# Swapping side chains on a minibinder for a KTSC domain-containing protein

The target is a KTSC domain-containing protein from the Rhizobium/Agrobacterium group.

Target sequence: MTEFALQLNGIWKTDLKSRVVRSVYYDEKSHLLAVELRHGKIRLYSEAPKDMVLALANHRAPGLFYELAPEGTFGKPLSRLRPKGASFLRRMKPLRGQRGILVSAAGVSG

Starting binder: LTKEQRLTVVRILAIMARSELGLSPNDKLFADQYMFVTNKKGRQYILLRFTVVDPNGRVEEYRGRWRIIPEGEEEDEDEEDDDYDFNFEELNQ

This is the structural model for those sequences.
Amino acid sequence: MTEFALQLNGIWKTDLKSRVVRSVYYDEKSHLLAVELRHGKIRLYSEAPKDMVLALANHRAPGLFYELAPEGTFGKPLSRLRPKGASFLRRMKPLRGQRGILVSAAGVSG
Amino acid sequence: LTKEQRLTVVRILAIMARSELGLSPNDKLFADQYMFVTNKKGRQYILLRFTVVDPNGRVEEYRGRWRIIPEGEEEDEDEEDDDYDFNFEELNQ
Repeated sequence: MTEFALQLNGIWKTDLKSRVVRSVYYDEKSHLLAVELRHGKIRLYSEAPKDMVLALANHRAPGLFYELAPEGTFGKPLSRLRPKGASFLRRMKPLRGQRGILVSAAGVSG
Repeated sequence: LTKEQRLTVVRILAIMARSELGLSPNDKLFADQYMFVTNKKGRQYILLRFTVVDPNGRVEEYRGRWRIIPEGEEEDEDEEDDDYDFNFEELNQ
């Protein structure tokens, strides 16, 4: 079952039924794949084939598929990201003149 | 990471933040400030500041930090001085 719940500028997200892989993020334009693992760890891949990303998202055992796939299956490994310190530190200040990348579910309604 | 890949990564991190915070479709999130930095020991990080605006205009600010581990390098999770390498406000000036 493929459910991409959020799209922003061609970026798709799907939550997987897996204890190993929590979510997959795929940018259709740049072919960058981000695989979100436990504890906020992220693995990045470039040149990720869309059909392999879809195969992972639709796999009945996506964690096993991801772990056993030969190197290169999901593209060229890039960097890994690991969260440091408190994940999201909250500050209760009003801000004026918002700039930056808008991230909203409104564009996808999914 | 190329310049375009960095921007895509920031967008992905912002999407992840929406999920972590449980934001509704009516909440807006802006990844309004981000930096890719290398410290004196050569370790690379992503610093992200993002703002959540609810439909009533209430604004909340959040910050996140990620260590970037290049392909082929081993992660040294037990490095003693990783936890305090950067202050987001200091690096923006």

All structures and binding outcomes here are computed predictions, not measurements.

## Design 1: Thr8Ile/Ala14Leu/Glu61Thr

Do these swaps make the binder–target association less stable?

Prediction: No, stability is about the same, and the starting binder remains the baseline. In the binder's first helix, Ile8 still rests against target Asp27 and Leu32 but lacks threonine's hydrogen bond to Asp27. Position 14 makes no lasting contact either way. In the third strand, Thr61 loses a backbone hydrogen bond to target Arg91, and the binder shifts.

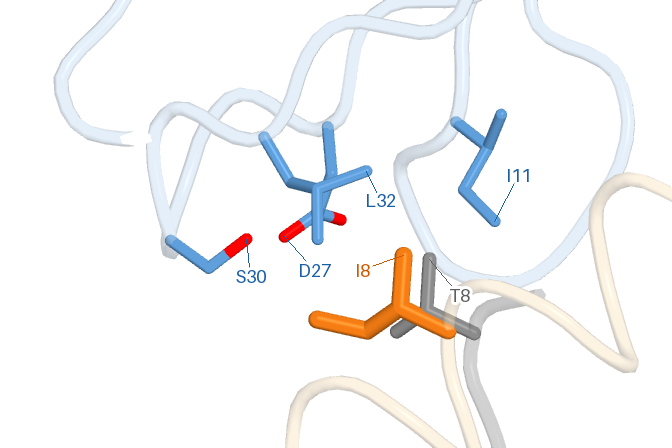
Thr8Ile near target Asp27 and Leu32, with the old binder overlaid on the new pose, the old side chain gray, the new one orange and target residues blue. The close-ups each come from a single predicted structure, whose polar contacts are dashed; the text counts only contacts that most of the models share.

## Design 2: Ile69Lys/Glu71Met

True or false: this variant would outperform the baseline in binding the target.

Prediction: False, the two would tie. Binder Met71 spreads from its loop across target Arg43, Tyr45, Pro77, Ser79 and Arg80. Binder Lys69 keeps the backbone bond to Arg80 but replaces isoleucine's packing with a like charge, so gain and cost may cancel.

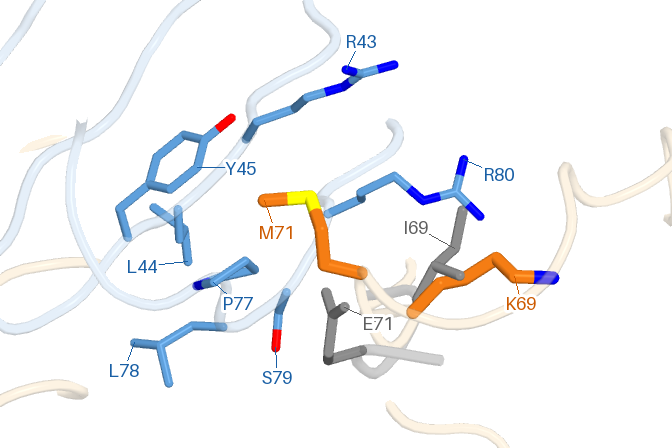
Ile69Lys/Glu71Met with target Arg43, Tyr45, Pro77 and Arg80.

## Design 3: Glu61Lys/Arg65Ala/Asp82Glu

Does this combination weaken or strengthen binding?

Prediction: Neither; it holds steady in a shifted pose. Binder residue 61 moves its backbone bond from target Arg91 to Met92. Binder Glu82 loses aspartate's salt bridge to target Lys84, while Ala65 keeps its bond to that lysine, since backbone pairing needs no long side chain.

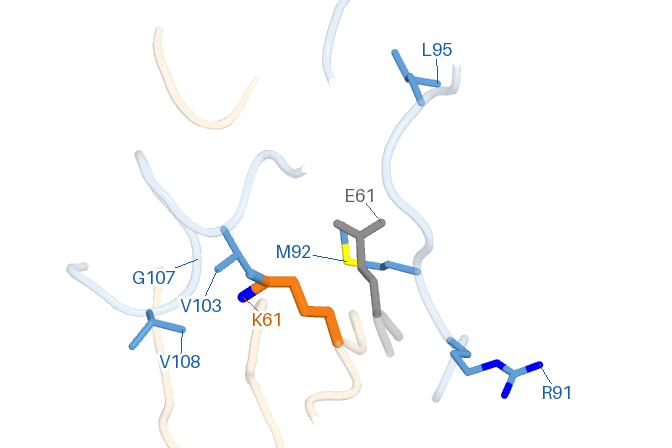
Glu61Lys with target Arg91, Met92 and Leu95.

## Design 4: Ile15Leu/Ala31Val/Glu75Asp

True or false: these swaps would boost affinity for the target.

Prediction: True, computed affinity goes up, and this becomes the baseline. On the binder helix, Leu15 stays against target Leu8, Ile11 and Tyr25 and trades Lys13 for Gln7. Leucine's shape may suit this largely nonpolar patch better. Binder Val31, in the first strand, has no stable partner in this model. Asp75 preserves the loop's salt bridge to target Arg82, which binder Glu80 now joins. No single swap can be credited.

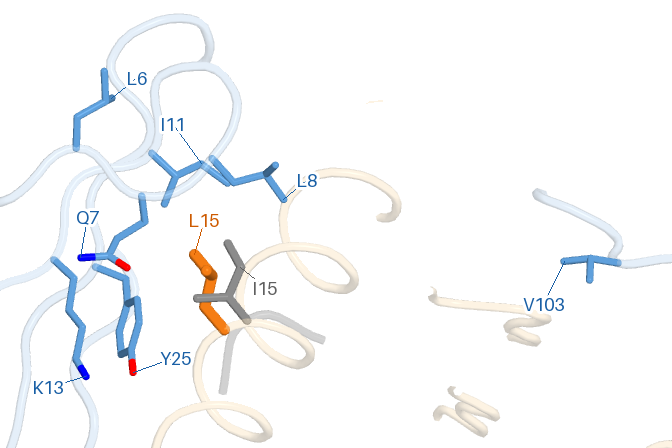
Ile15Leu among target Gln7, Leu8, Ile11, Lys13 and Tyr25.

## Design 5: Leu1Phe/Leu15Asn/Glu74Leu

Is the association less stable with these swaps?

Prediction: Yes, it becomes less stable, so they are dropped. Binder Asn15 retains target Tyr25 but lets go of Gln7, Leu8 and Ile11. A polar amide on this greasy patch is the likely cost, even though binder Phe1 gains packing against target Leu44, Leu78 and Ser79. Position 74 only grazes the target before and after.

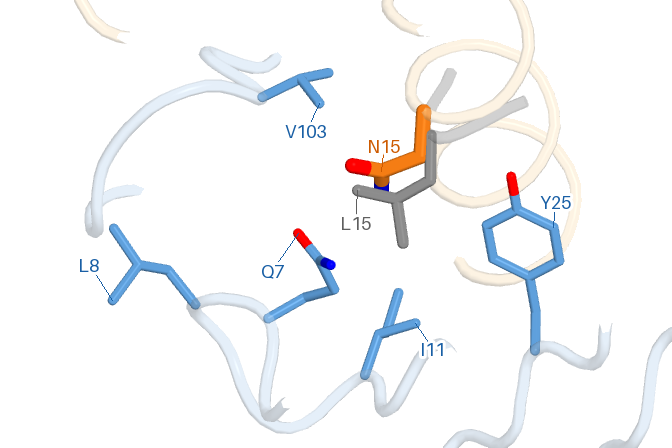
Leu15Asn with target Gln7, Leu8, Ile11 and Tyr25.

## Design 6: Met16Val/Arg63Gly

True or false: this variant would bind better than the baseline.

Prediction: False, they would be level. The binder's shorter Val16 still meets target Tyr25 and Glu36 but no longer reaches Ile42. Gly63 removes a positive charge near target Arg91, which may compensate. Neither swap is kept.

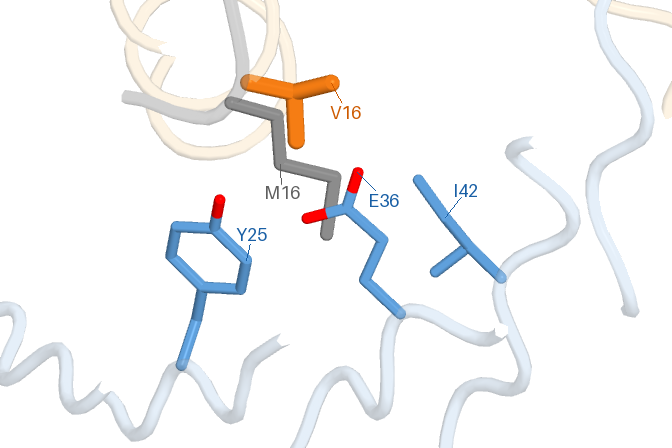
Met16Val facing target Tyr25, Glu36 and Ile42.

## Design 7: Leu1Met/Glu61Ser

Does this pair weaken or strengthen binding?

Prediction: It strengthens binding, and both swaps join the baseline. Binder Met1 settles onto target Leu78, which leucine only brushes. Ser61 gives up the baseline's salt bridge to target Arg91 for packing and a backbone bond with Met92, while binder Arg49 engages target Met92, Lys93 and Leu95. A small residue may let this stretch draw closer. The backbone bond alone is a doubtful explanation, since Lys61 also makes it in Design 3.

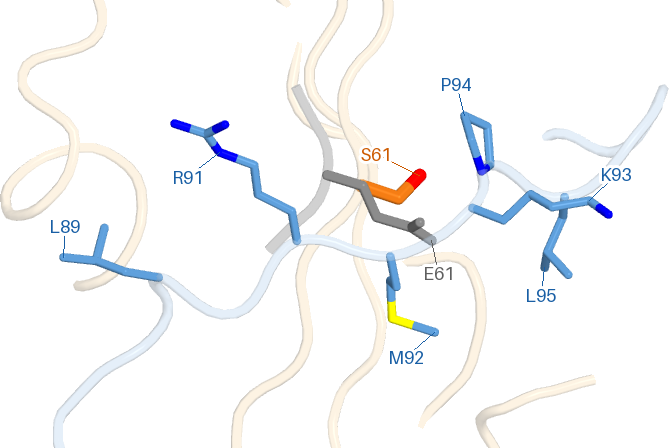
Glu61Ser beside target Arg91, Met92, Lys93 and Leu95.

## Design 8: Phe50Tyr/Ser61Met

True or false: these swaps would raise the binder's affinity.

Prediction: False; affinity stays level. In the binder's second strand, the ring at 50 moves from target Phe88 to Leu89. Met61 keeps the bond to target Met92 and extends to Pro94, Leu95 and Gln98, but binder Arg49 loses its bond to target Lys93. Position 61 evidently need not be small.

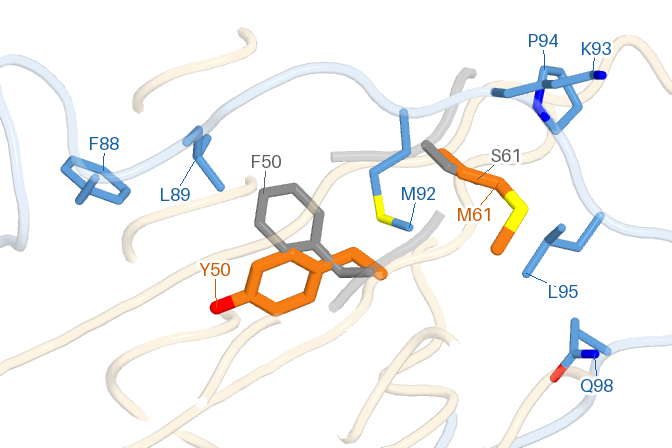
Phe50Tyr/Ser61Met with target Phe88, Leu89, Met92, Pro94 and Leu95.

## Design 9: Arg49Phe/Glu73Asp

Does this pair destabilize the complex?

Prediction: No, stability is much the same. Binder Phe49 covers target Met92 and Leu95 as arginine does, without the hydrogen bond to Lys93, suggesting that bond is dispensable. Binder residue 73 holds target Arg80 through its backbone, which aspartate does too.

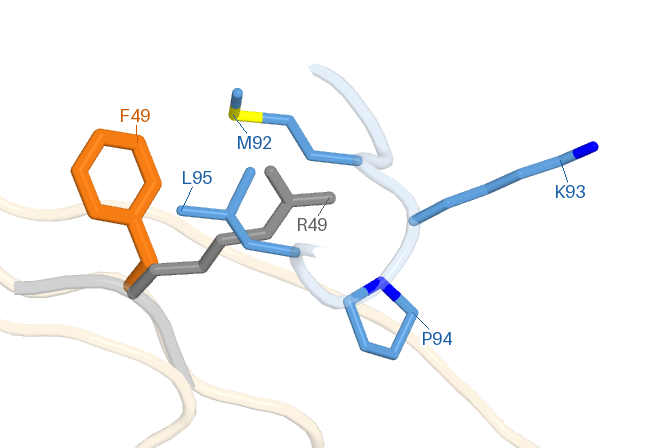
Arg49Phe alongside target Met92, Lys93 and Leu95.

## Design 10: Leu13Val/Val31Gln/Phe88Asp

True or false: this variant would beat the baseline at binding the target.

Prediction: False, it would underperform, and it is discarded. In the current baseline, binder Val31 pairs its backbone with target Ile101; Gln31 does not. The pose changes, and the first helix loses target Val103. Valine's preference for strands may support that pairing. However, binder positions 13 and 88 have little contact with the target, and shrinking one or charging the other could disturb the binder's own fold.

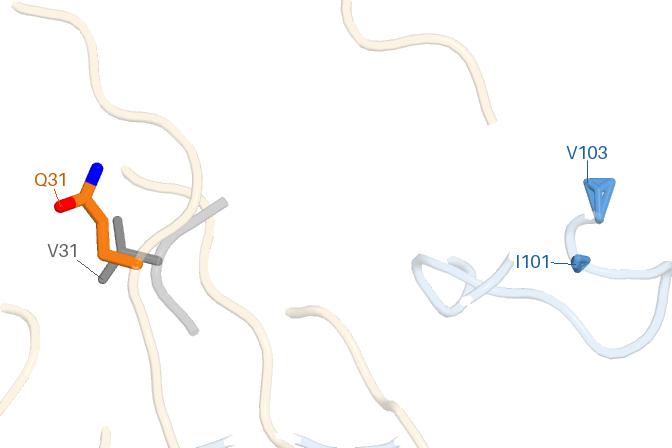
Val31Gln with target Ile101 and Val103.

## Design 11: Tyr62Pro/Arg65Gln/Glu71Lys

Is binding weaker or stronger after these swaps?

Prediction: Neither; it is steady. Binder Pro62 loosens contact with target Leu89, Gln65 holds target Lys84 without arginine's like charge, and Lys71 stays on target Pro77. The binder shifts and its helix again loses target Val103, so that loss alone probably does not explain Design 10.

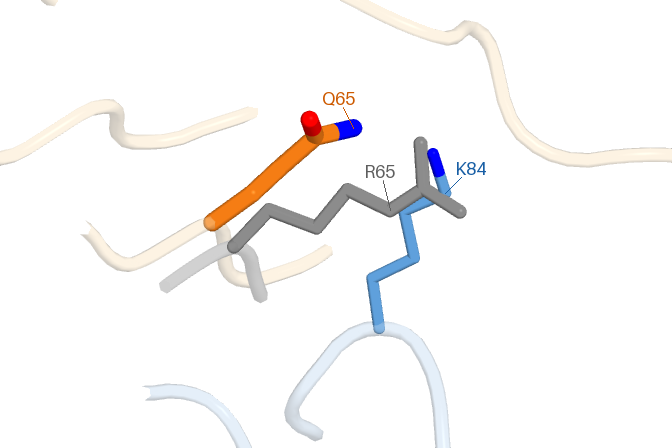
Arg65Gln next to target Lys84.

## Design 12: Arg65Asn/Glu74Lys/Leu91Ile

True or false: this combination would increase affinity.

Prediction: False; affinity is about unchanged. Binder Asn65 preserves packing and the backbone bond with target Lys84, as alanine and glutamine do, and removing the like charge again brings no net gain. Binder Lys74 and Ile91 make little or no contact.

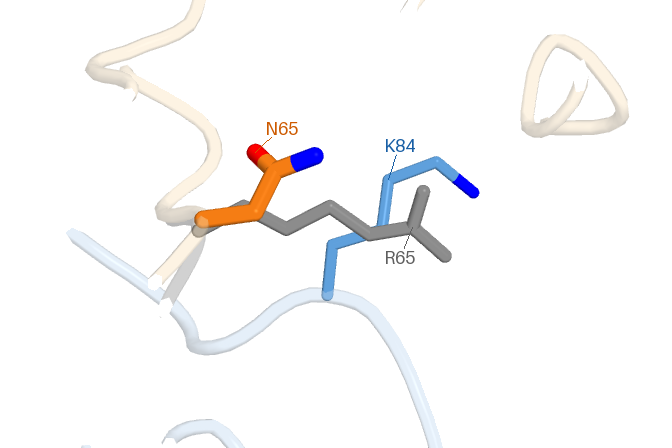
Arg65Asn next to target Lys84.

## Design 13: Glu20Lys/Tyr45Phe/Glu80Asp

Do these swaps make the association less stable?

Prediction: No, it is about as stable. Binder Lys20 lies against target Phe88, as glutamate does, and adds Leu89, suggesting that the carbon chain matters more than the charge. Binder Phe45 meets target Lys84 without needing a hydroxyl. The shorter Asp80 keeps its salt bridge to target Arg82 but loses Lys84.

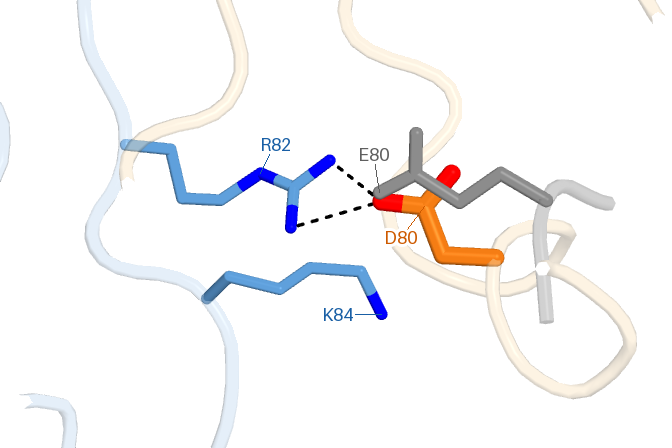
Glu80Asp with target Arg82 and Lys84.

## Design 14: Val9Asn/Tyr34Ile/Glu74Arg

True or false: this variant would outdo the baseline in binding.

Prediction: False, it would fall short, and the baseline stands. The contacts explain little: all three positions only skim the target before and after, although binder Gln5 loses target Leu32. Possibly the polar Asn9 sits poorly near target Leu32, Leu44 and Leu81.

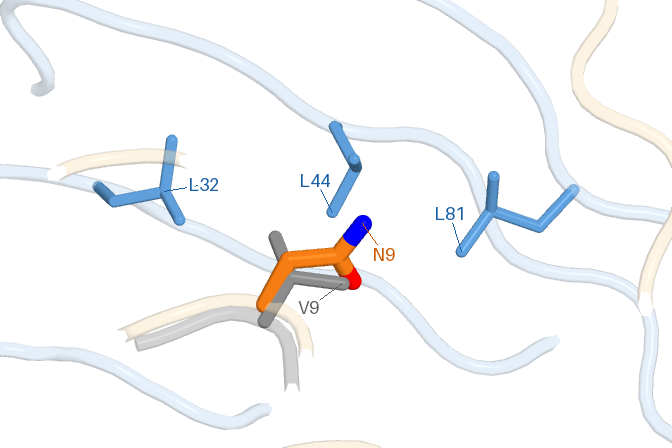
Val9Asn near target Leu32, Leu44 and Leu81.

## Design 15: Ser19Lys/Glu71Asp

Do these swaps weaken or strengthen binding?

Prediction: Neither, so they are not carried forward. Binder Lys19 exchanges serine's hydrogen bond to target Lys13 for salt bridges to Asp15 and Glu36. Binder Asp71 adds a backbone bond with target Leu78. New polar contacts must repay the cost of shedding water, which may explain the tie.

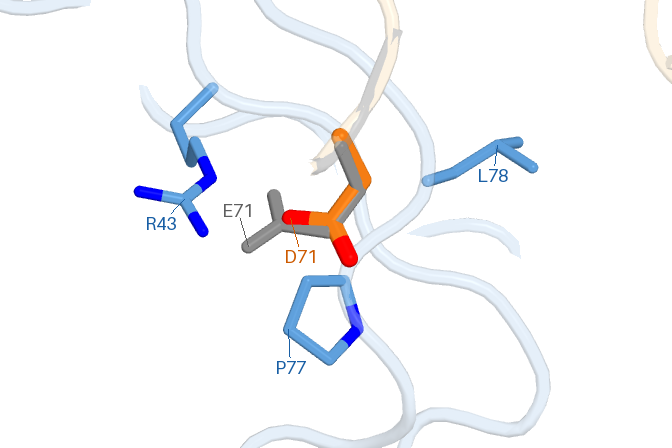
Glu71Asp with target Arg43, Pro77 and Leu78.

## Design 16: Ile12Leu/Trp66Asp

True or false: this pair would boost affinity.

Prediction: False; affinity goes down, and the pair is dropped. In the binder's third strand, Trp66 spans target Leu81, Arg82, Pro83 and Phe88. Asp66 keeps only Arg82, and its new salt bridge probably cannot replace the ring's broad nonpolar surface. Binder Leu12 also loses target Ile11 and the pose moves, so the blame may be shared.

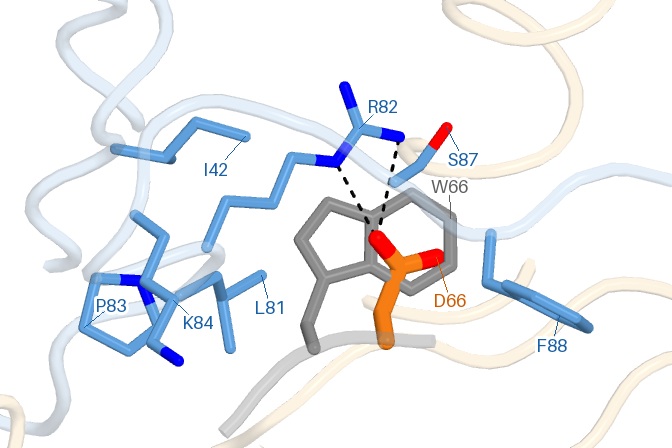
Trp66Asp with target Leu81, Arg82, Pro83 and Phe88.

## What this target wants from a binder

The best predicted binder is Design 7, which improves on the start and carries Leu1Met/Ile15Leu/Ala31Val/Glu61Ser/Glu75Asp.

Final binder: MTKEQRLTVVRILALMARSELGLSPNDKLFVDQYMFVTNKKGRQYILLRFTVVDPNGRVESYRGRWRIIPEGEEDDEDEEDDDYDFNFEELNQ

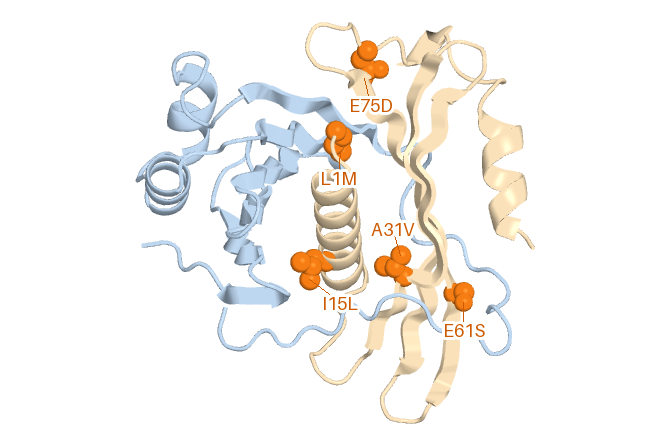
The whole final complex, with the target pale blue, the binder pale orange and side chains that differ from the start as orange spheres.

The predictions favor nonpolar anchors: binder Ile12 and Leu15 against target Ile11 and Tyr25, and a large aromatic, Trp66, against target Leu81 and Phe88. Binder Met1 adds contact with target Leu78. Because every design combines swaps, these individual roles are inferences.

They also favor backbone pairing, with binder residues 61, 65, 67 and 69 bonded to target Met92, Lys84, Arg82 and Arg80, and binder Val31 to target Ile101. Positions 61 and 65 accept varied side chains. Acidic binder residues at 75, 77 and 80 complement target Arg82 and Lys84.

The models argue against polar replacements at binder positions 15 and 66, and more tentatively at 9 and 31. Extra salt bridges or peripheral contacts should not be expected to raise affinity by themselves, least of all at the price of a nonpolar anchor.